# Nanobody designs against a Corynebacterium sensor histidine kinase

The target was a sensor histidine kinase from Corynebacterium, possibly a single domain of it.

Target sequence: TPRRTLPEQVRALAQSAQDRQRALGEPLEVQVNVVDVVGPAAEVVERVVREGLSNVVRHAHASKAVVTVDKLGDTVTVDVFDNGRGMSGKEGFGLRGLRARVEEAGGELSVEGNVLAATLPIQRKEAP

Starting nanobody, numbered sequentially along the chain: EVQLVESGGGLVQAGGSLRLSCVASGITLDRKVTAWYRQPPGNERDWVATIAKSLVLFADSVKGRFTVSRDNAKNTLYLQMNSLEPEDTATYYCWDSRNSIWGQGTLVTVSS

A model of the two together, with the target as the first chain:
């Protein structure tokens, strides 16, 4: 069985979140706009999307969420945001673990209310 | 040095309109997640709108009254506020996700 690409993984996560919320009677539309990313960065991106959508379904009471993954030069951006309640106060265990993983990959994680955003180096080339 | 500078705030009568600007320097706003937040006097900061590329989400309290646009040539994000209500009184901030930075804010006061 061929390995799923990052866009396929992200679309599956989005579908799962929508299915869960429909079953609970709280319909959620997740819009996905994802370019493919290969290599180690892809695993971190998948984790950011998974945690972001988990937060949407657990906390936001949102009817819409958006997931974007894009390349900008030699960096990857990944964003998950929604139209519901934002998170406030201290980061929970999931976000702390995610931040550590993103930073280990050389990236940064930003969280503000109902926006979760990360940047990561693609880092496919070795040093000269 | 990355900066976001909001402008366009002021005093307006209920039912009126204002357009806020957020000018970025040191970064390019194109293809980034940026957002508008507002802080009413004595209250916590509230989310207003988020834009990524051409996708925009709005808080329910402003949906249908506010719109967001971006001028990439001027590296500027706009918030058009129509049908303003006293409850819209707040300091409005823009936020850029890549650098997790805020502007200094621009005060909007809506009188009844």

Every structure and binding outcome described here was predicted by computation, not measured.

## CDR loops along the target's strands

Design 1 changed the nanobody with T50P and F58L in CDR2 and S97Q in CDR3, and was predicted to bind far more weakly than the start. Originally, binder T50 lay against target F81, F58 grazed target N83, and S97 made a backbone hydrogen bond to target S110. The variant had no reliable pose. Proline may have distorted the backbone, but its effect could not be separated from the others.

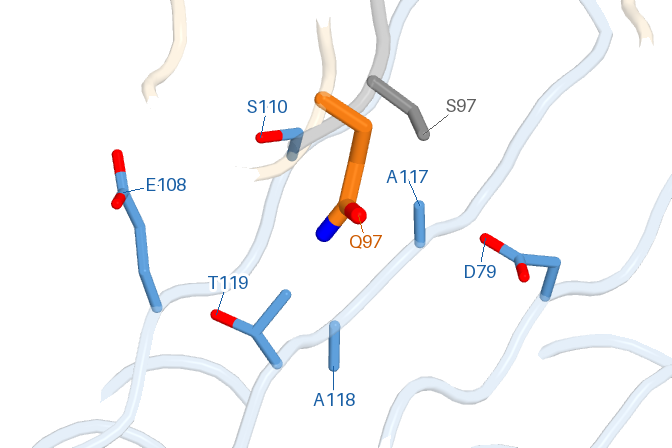
S97Q is shown with the old side chain in gray, the new one in orange, and target residues including D79, S110 and T119 in blue. These views use one predicted model apiece and draw its polar contacts as dashes; the discussion ignores those that don't recur across predictions.

Design 2 combined T50V, A52L and S97L, and came out far behind the start in the prediction. Binder T50 and A52 had both rested on target F81. Leucine might have crowded a space that fitted alanine, though no dependable complex emerged to support that idea.

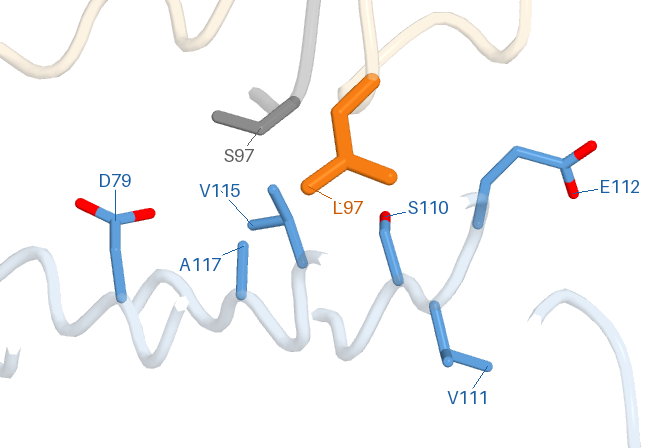
S97L is shown near target S110, E112, V115 and A117.

In design 3, R31S, V33W and L57W were computed to be highly unfavorable. In the binder's CDR1, R31 had only skimmed target D70 and K71, while V33 lay on target D79. In CDR2, L57 had nestled among target K64, V66, F81, D82 and N83. The variant could not be placed with confidence, perhaps because the two tryptophans demanded too much room.

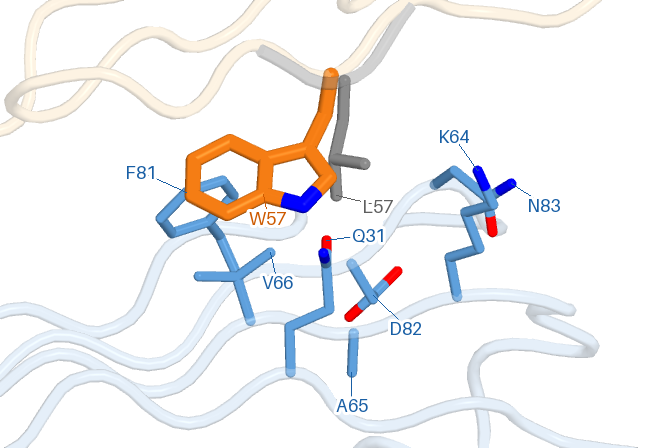
L57W is laid onto the earlier design's pose, among target K64, V66, F81, D82 and N83.

The CDR3 changes W95Y, S97M and R98K, in design 4, were predicted to diminish binding sharply. Binder W95 had covered target E112 and V115, and R98 had leaned on target T119. Tyrosine and lysine preserved aromatic character and charge, so side-chain shape may have mattered, but the pose was too uncertain to tell.

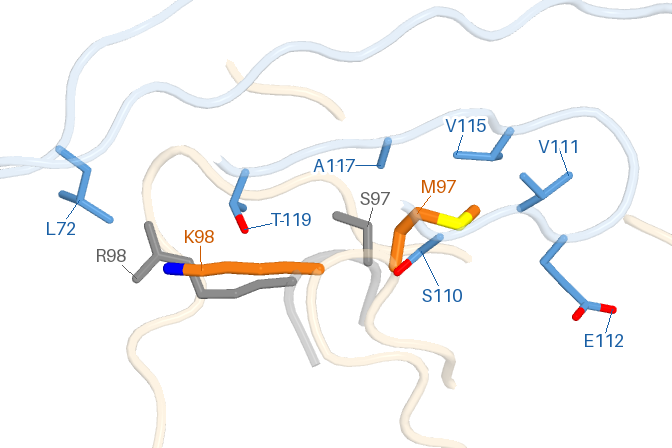
R98K and S97M are laid onto the earlier design's pose, near target L72, S110, E112 and T119.

## CDR2 and the rim of the interface

Design 5 carried L55N, L57W and S100Y, and was predicted to bind about as tightly as the start, which remained the running best. The nanobody adopted a different pose. Binder L55 had touched target V66, whereas N55 hydrogen-bonded to target D79. Binder W57 kept target V66 and F81 but exchanged K64, D82 and N83 for D79 and V115. In CDR3, Y100 lost serine's faint contact with target S110. Tryptophan at 57 could thus be accommodated, at least in this rearranged complex.

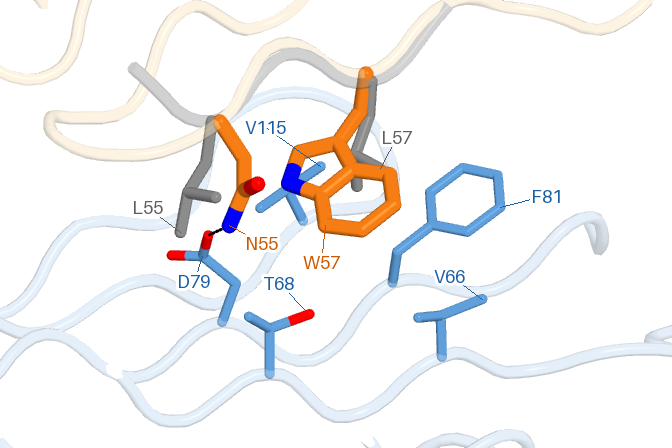
L57W and L55N are shown with the old binder laid onto the new pose, beside target V66, D79, F81 and V115.

With R31Y, T50K and L55K, design 6 fell far behind in the prediction. Binder T50 and L55 had contacted the hydrophobic target residues F81 and V66, respectively. Burying charged lysines there would probably be costly, although there was no trustworthy pose in which to check.

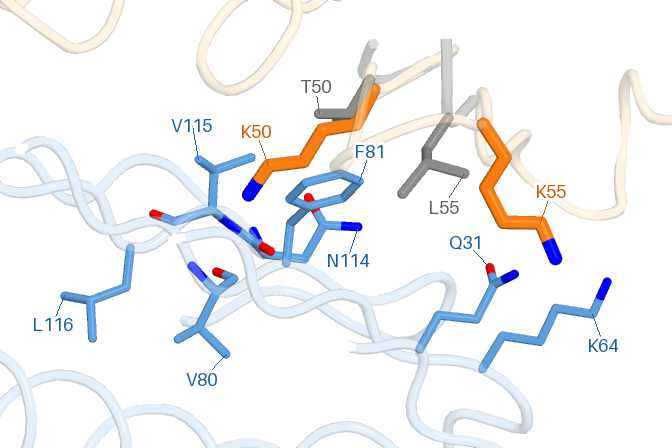
T50K and L55K are laid onto the earlier design's pose, near target Q31, K64, F81 and V115.

R31P and S100R, in design 7, left predicted binding about unchanged and were not kept. Binder P31 made no lasting contact where arginine had made only a marginal one. Binder R100 lay more fully against target S110 than serine had, but also approached target R99. The added contact and the repulsion between positive charges may have offset each other.

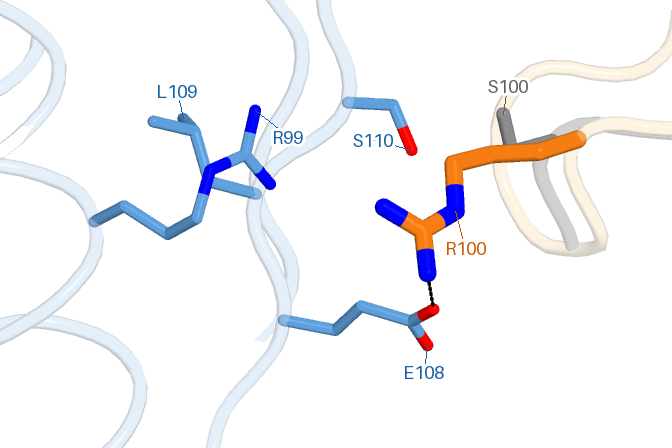
S100R is shown beside target R99, E108, L109 and S110.

Design 8 introduced L57S, F58N and R98V, a combination computed to be strongly unfavorable. No convincing pose was found. Serine would offer little of the nonpolar surface that binder L57 had laid on target V66 and F81, and valine might not reach target T119 as R98 had.

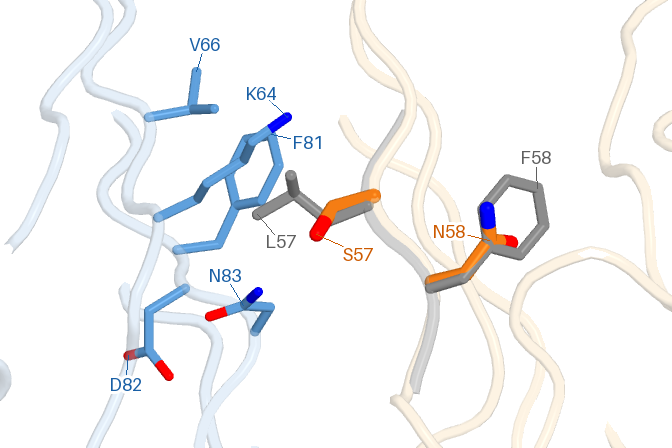
L57S and F58N are laid onto the earlier design's pose, with target K64, V66, F81, D82 and N83.

## CDR1 and CDR2 around target D79 and F81

Design 9, with V33L, L55D and F58M, was predicted to bind more tightly and became the running best. Binder L33 retained target D79 and extended to F81 and V115. Binder D55 stayed on target V66 and added hydrogen bonds to Q31 and N33, whose amides can donate to a carboxylate. Binder M58, like phenylalanine, only brushed target N83. Elsewhere, binder K32 met target L72 and binder R98 hydrogen-bonded to target T119. The longer reach at 33 and polar pairing at 55 were both plausible contributors, and all three changes were carried forward.

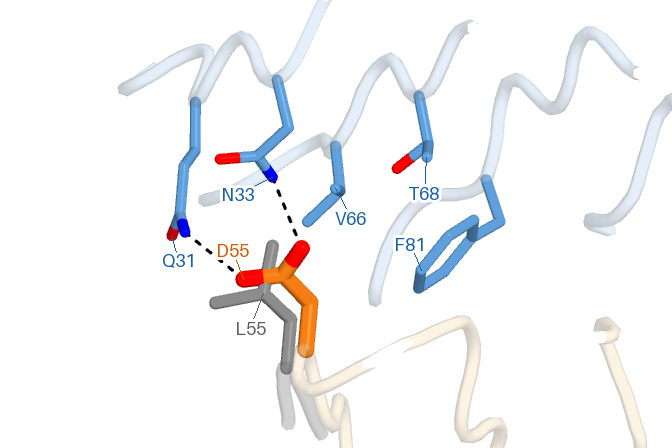
L55D is shown with target Q31, N33, V66, T68 and F81.

Adding T50I and L57Y in design 10 was predicted to diminish binding greatly relative to design 9. Binder T50 and L57 had both pressed on target F81, so enlarging them together may have crowded its ring. The new contacts could not be established.

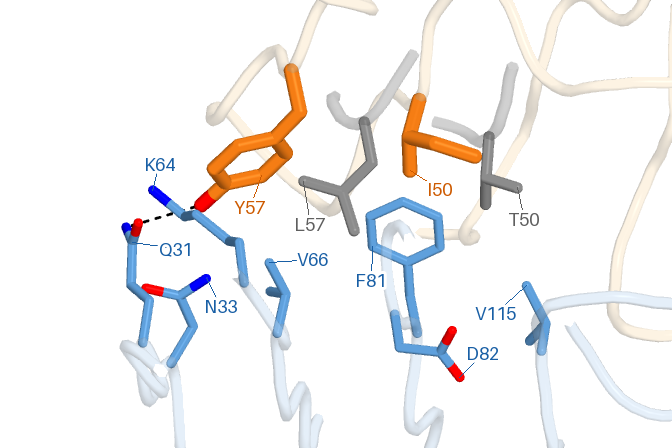
L57Y and T50I are shown around target K64, V66, F81 and V115.

Design 11 tried L33G, K53R and S100H, and came out far behind in the prediction. Glycine removed the binder side chain that had spanned target D79, F81 and V115, a likely cost. Binder K53 had formed a salt bridge with target D70, but without a reliable pose it was unclear whether arginine preserved it, or what H100 did near target S110.

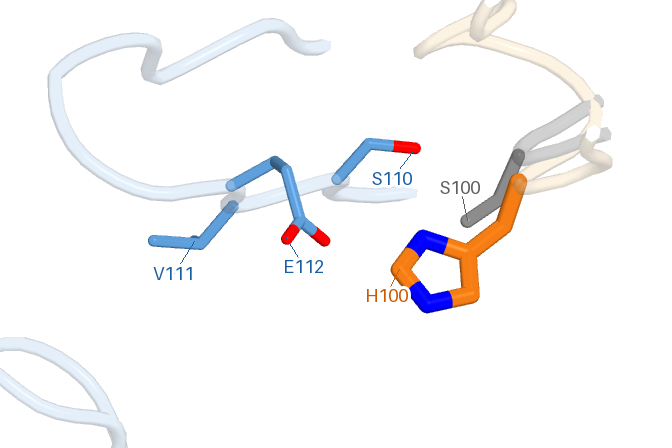
S100H is laid onto the earlier design's pose, next to target S110, V111 and E112.

In design 12, T34L, A52H and D55Y were predicted to boost binding, and all three passed into the new running best. Binder H52 kept alanine's contact with target F81, reached target T68, and hydrogen-bonded to T68 and D79. Binder Y55 gave up aspartate's hydrogen bonds but spread across target Q31, N33, V66, T68 and F81. Rings bearing polar groups seemed to suit this partly polar, partly hydrophobic surface. Binder position 34 had no persistent contact before or after, leaving its role unexplained. The gain came despite losing binder R31's salt bridge to target D70 and binder K32's contact with target L72.

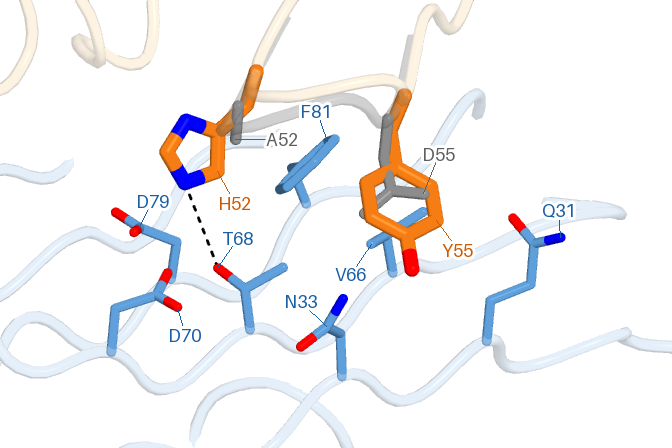
D55Y and A52H are shown against target Q31, N33, V66, T68, D79 and F81.

Design 13 made the changes R31Y, L33I and L57I, and was predicted to bind far more weakly than design 12. Binder Y31 settled onto target L72, which arginine had only grazed, and I33 kept leucine's partners. Binder I57 held target F81, D82 and N83 but lost K64 and V66. Binder H52 also lost its hydrogen bond to target D79, while Y55 left target F81 and gained a hydrogen bond to target N33. Isoleucine branches closer to the backbone than leucine, which may have disturbed the fit across CDR2.

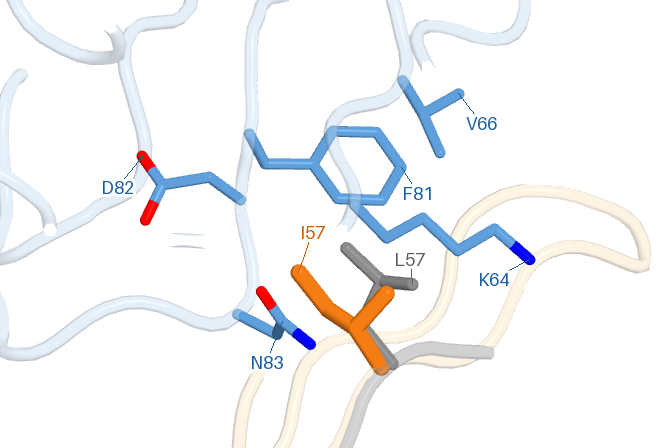
L57I is shown among target K64, V66, F81, D82 and N83.

L33W, H52F and L57I together, in design 14, were computed to be very unfavorable and gave no credible pose. Phenylalanine could not reproduce binder H52's hydrogen bonds to target T68 and D79. Tryptophan may also have overfilled the space at 33, and I57 may again have fitted poorly.

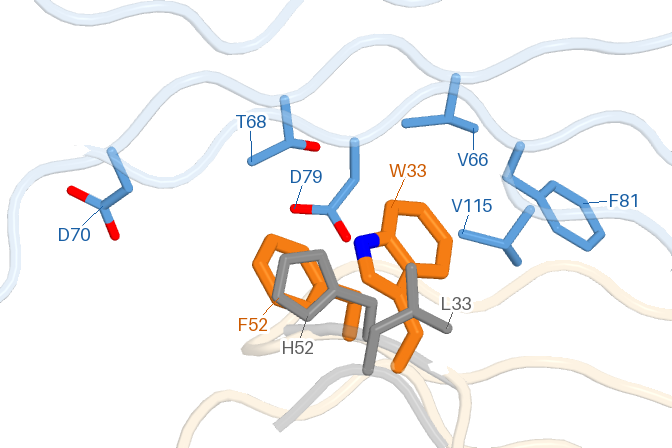
L33W and H52F are shown near target T68, D79, F81 and V115.

Design 15 paired T50L with L57M and finished far behind the running best in the prediction. The pose shifted. Binder L50 still touched target F81, but M57 retained only target K64 and F81. Binder L33 lost target F81 and V115, and framework Y37 lost its hydrogen bond to the backbone of target E112. Binder K63 also approached the like-charged target K64. A new contact from binder W47 to target F81 and a hydrogen bond from binder S97 to target D79 apparently did not compensate.

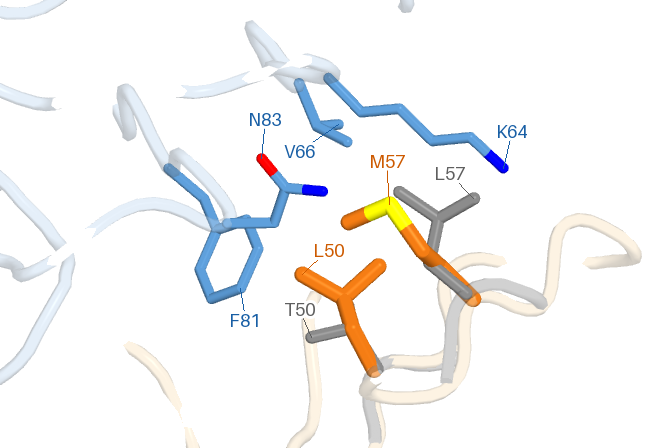
L57M and T50L are shown with the old binder laid onto the new pose, beside target K64, V66, F81 and N83.

## CDR2 beside target Q31 and N33

For design 16, L33G and Y55R were predicted to diminish binding severely. They removed both binder L33's side chain, which had reached target D79, F81 and V115, and the ring that had covered target V66 and its neighbors. Flexible arginine was perhaps a poor substitute for that flat surface, though its placement remained unresolved.

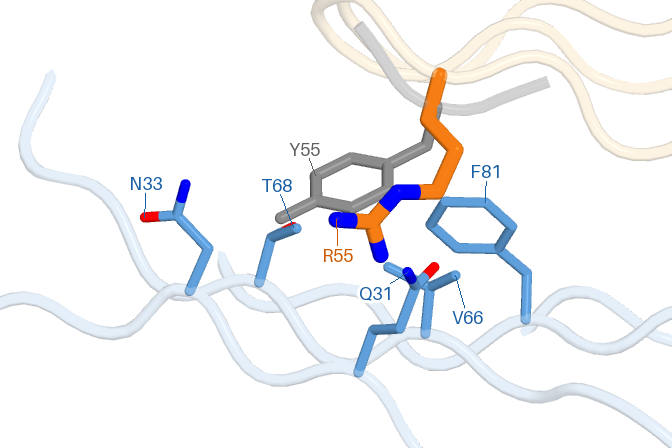
Y55R is laid onto the earlier design's pose, facing target Q31, N33, V66, T68 and F81.

Design 17, carrying Y55A, W95F and S97R, was predicted to bind much more weakly. Alanine could hardly cover the patch beneath binder Y55, and phenylalanine offered less surface than W95 had laid on target S110, E112 and V115. With no well-defined complex, these possible losses could not be distinguished from the effect of arginine at 97.

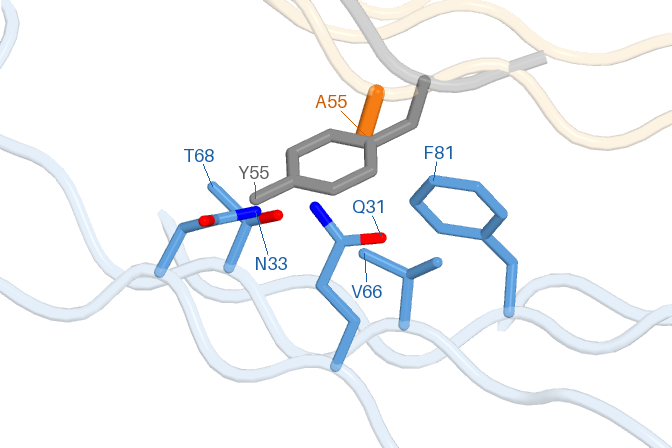
Y55A is shown opposite target Q31, N33, V66, T68 and F81.

K32H and S54Q put design 18 ahead of design 12 in the prediction, and both were kept. Neither binder position had held a steady contact before. Afterward, H32 lightly touched target L72 and Q54 just reached target N33. Their binder neighbors gained firmer contacts, R31 with target L72 and K53 with target T68. The new side chains' own contacts explained little, so the benefit may have come from small adjustments of the loops.

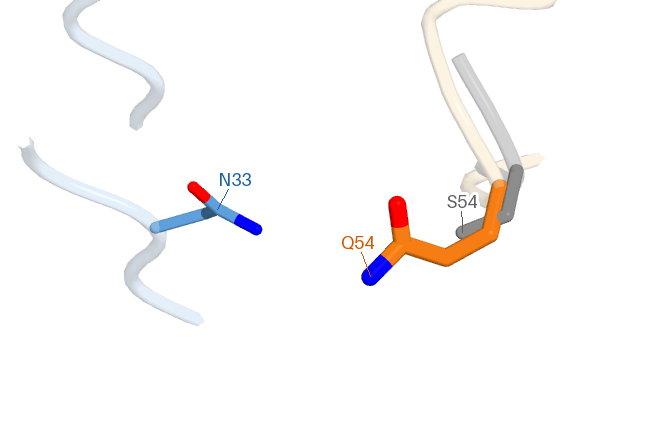
S54Q is shown beside target N33.

## The interface as a whole

Design 18 was the best overall and was predicted to bind far more tightly than the start. It carried K32H, V33L, T34L, A52H, S54Q, L55Y (by way of aspartate) and F58M.

Final nanobody sequence: EVQLVESGGGLVQAGGSLRLSCVASGITLDRHLLAWYRQPPGNERDWVATIHKQYVLMADSVKGRFTVSRDNAKNTLYLQMNSLEPEDTATYYCWDSRNSIWGQGTLVTVSS

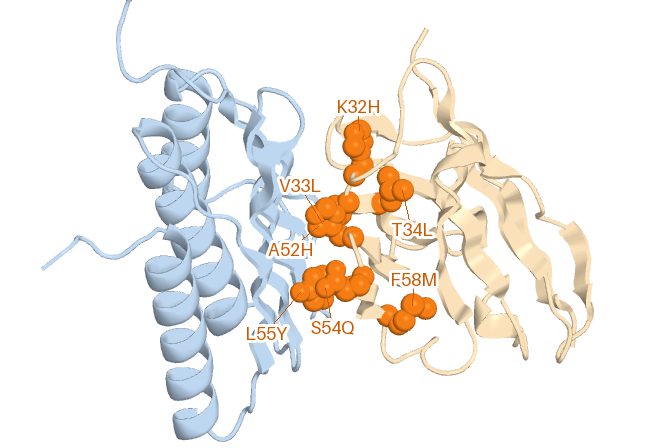
The whole final complex is shown with the target in pale blue, the binder in pale orange, and side chains that differ from the start as orange spheres.

The predictions favored a binder that enclosed target F81 with closely fitting side chains and paired with the polar residues around it. That meant leucine at binder positions 33 and 57, a small threonine at 50, a histidine at 52 hydrogen-bonding to target T68 and D79, and a tyrosine at 55 covering target V66 and hydrogen-bonding to target N33. Positive charges at binder K53 and R98 supplied salt bridges to target D70 and D79, respectively.

The favored designs also retained binder aromatics Y37, W95 and W102 around target E112, binder W47 against the target loop residues N83 and N114, and binder S97 with its backbone hydrogen bond to target S110.

The predictions disfavored combinations containing glycine or tryptophan at binder position 33, alanine or a positive charge at 55, or any tested replacement of T50, W95 or S97. Replacing L57, even with isoleucine or methionine, accompanied large predicted losses, except for tryptophan in one rearranged pose. Because the changes always came in groups, these preferences applied to combinations and did not establish the effect of any single residue.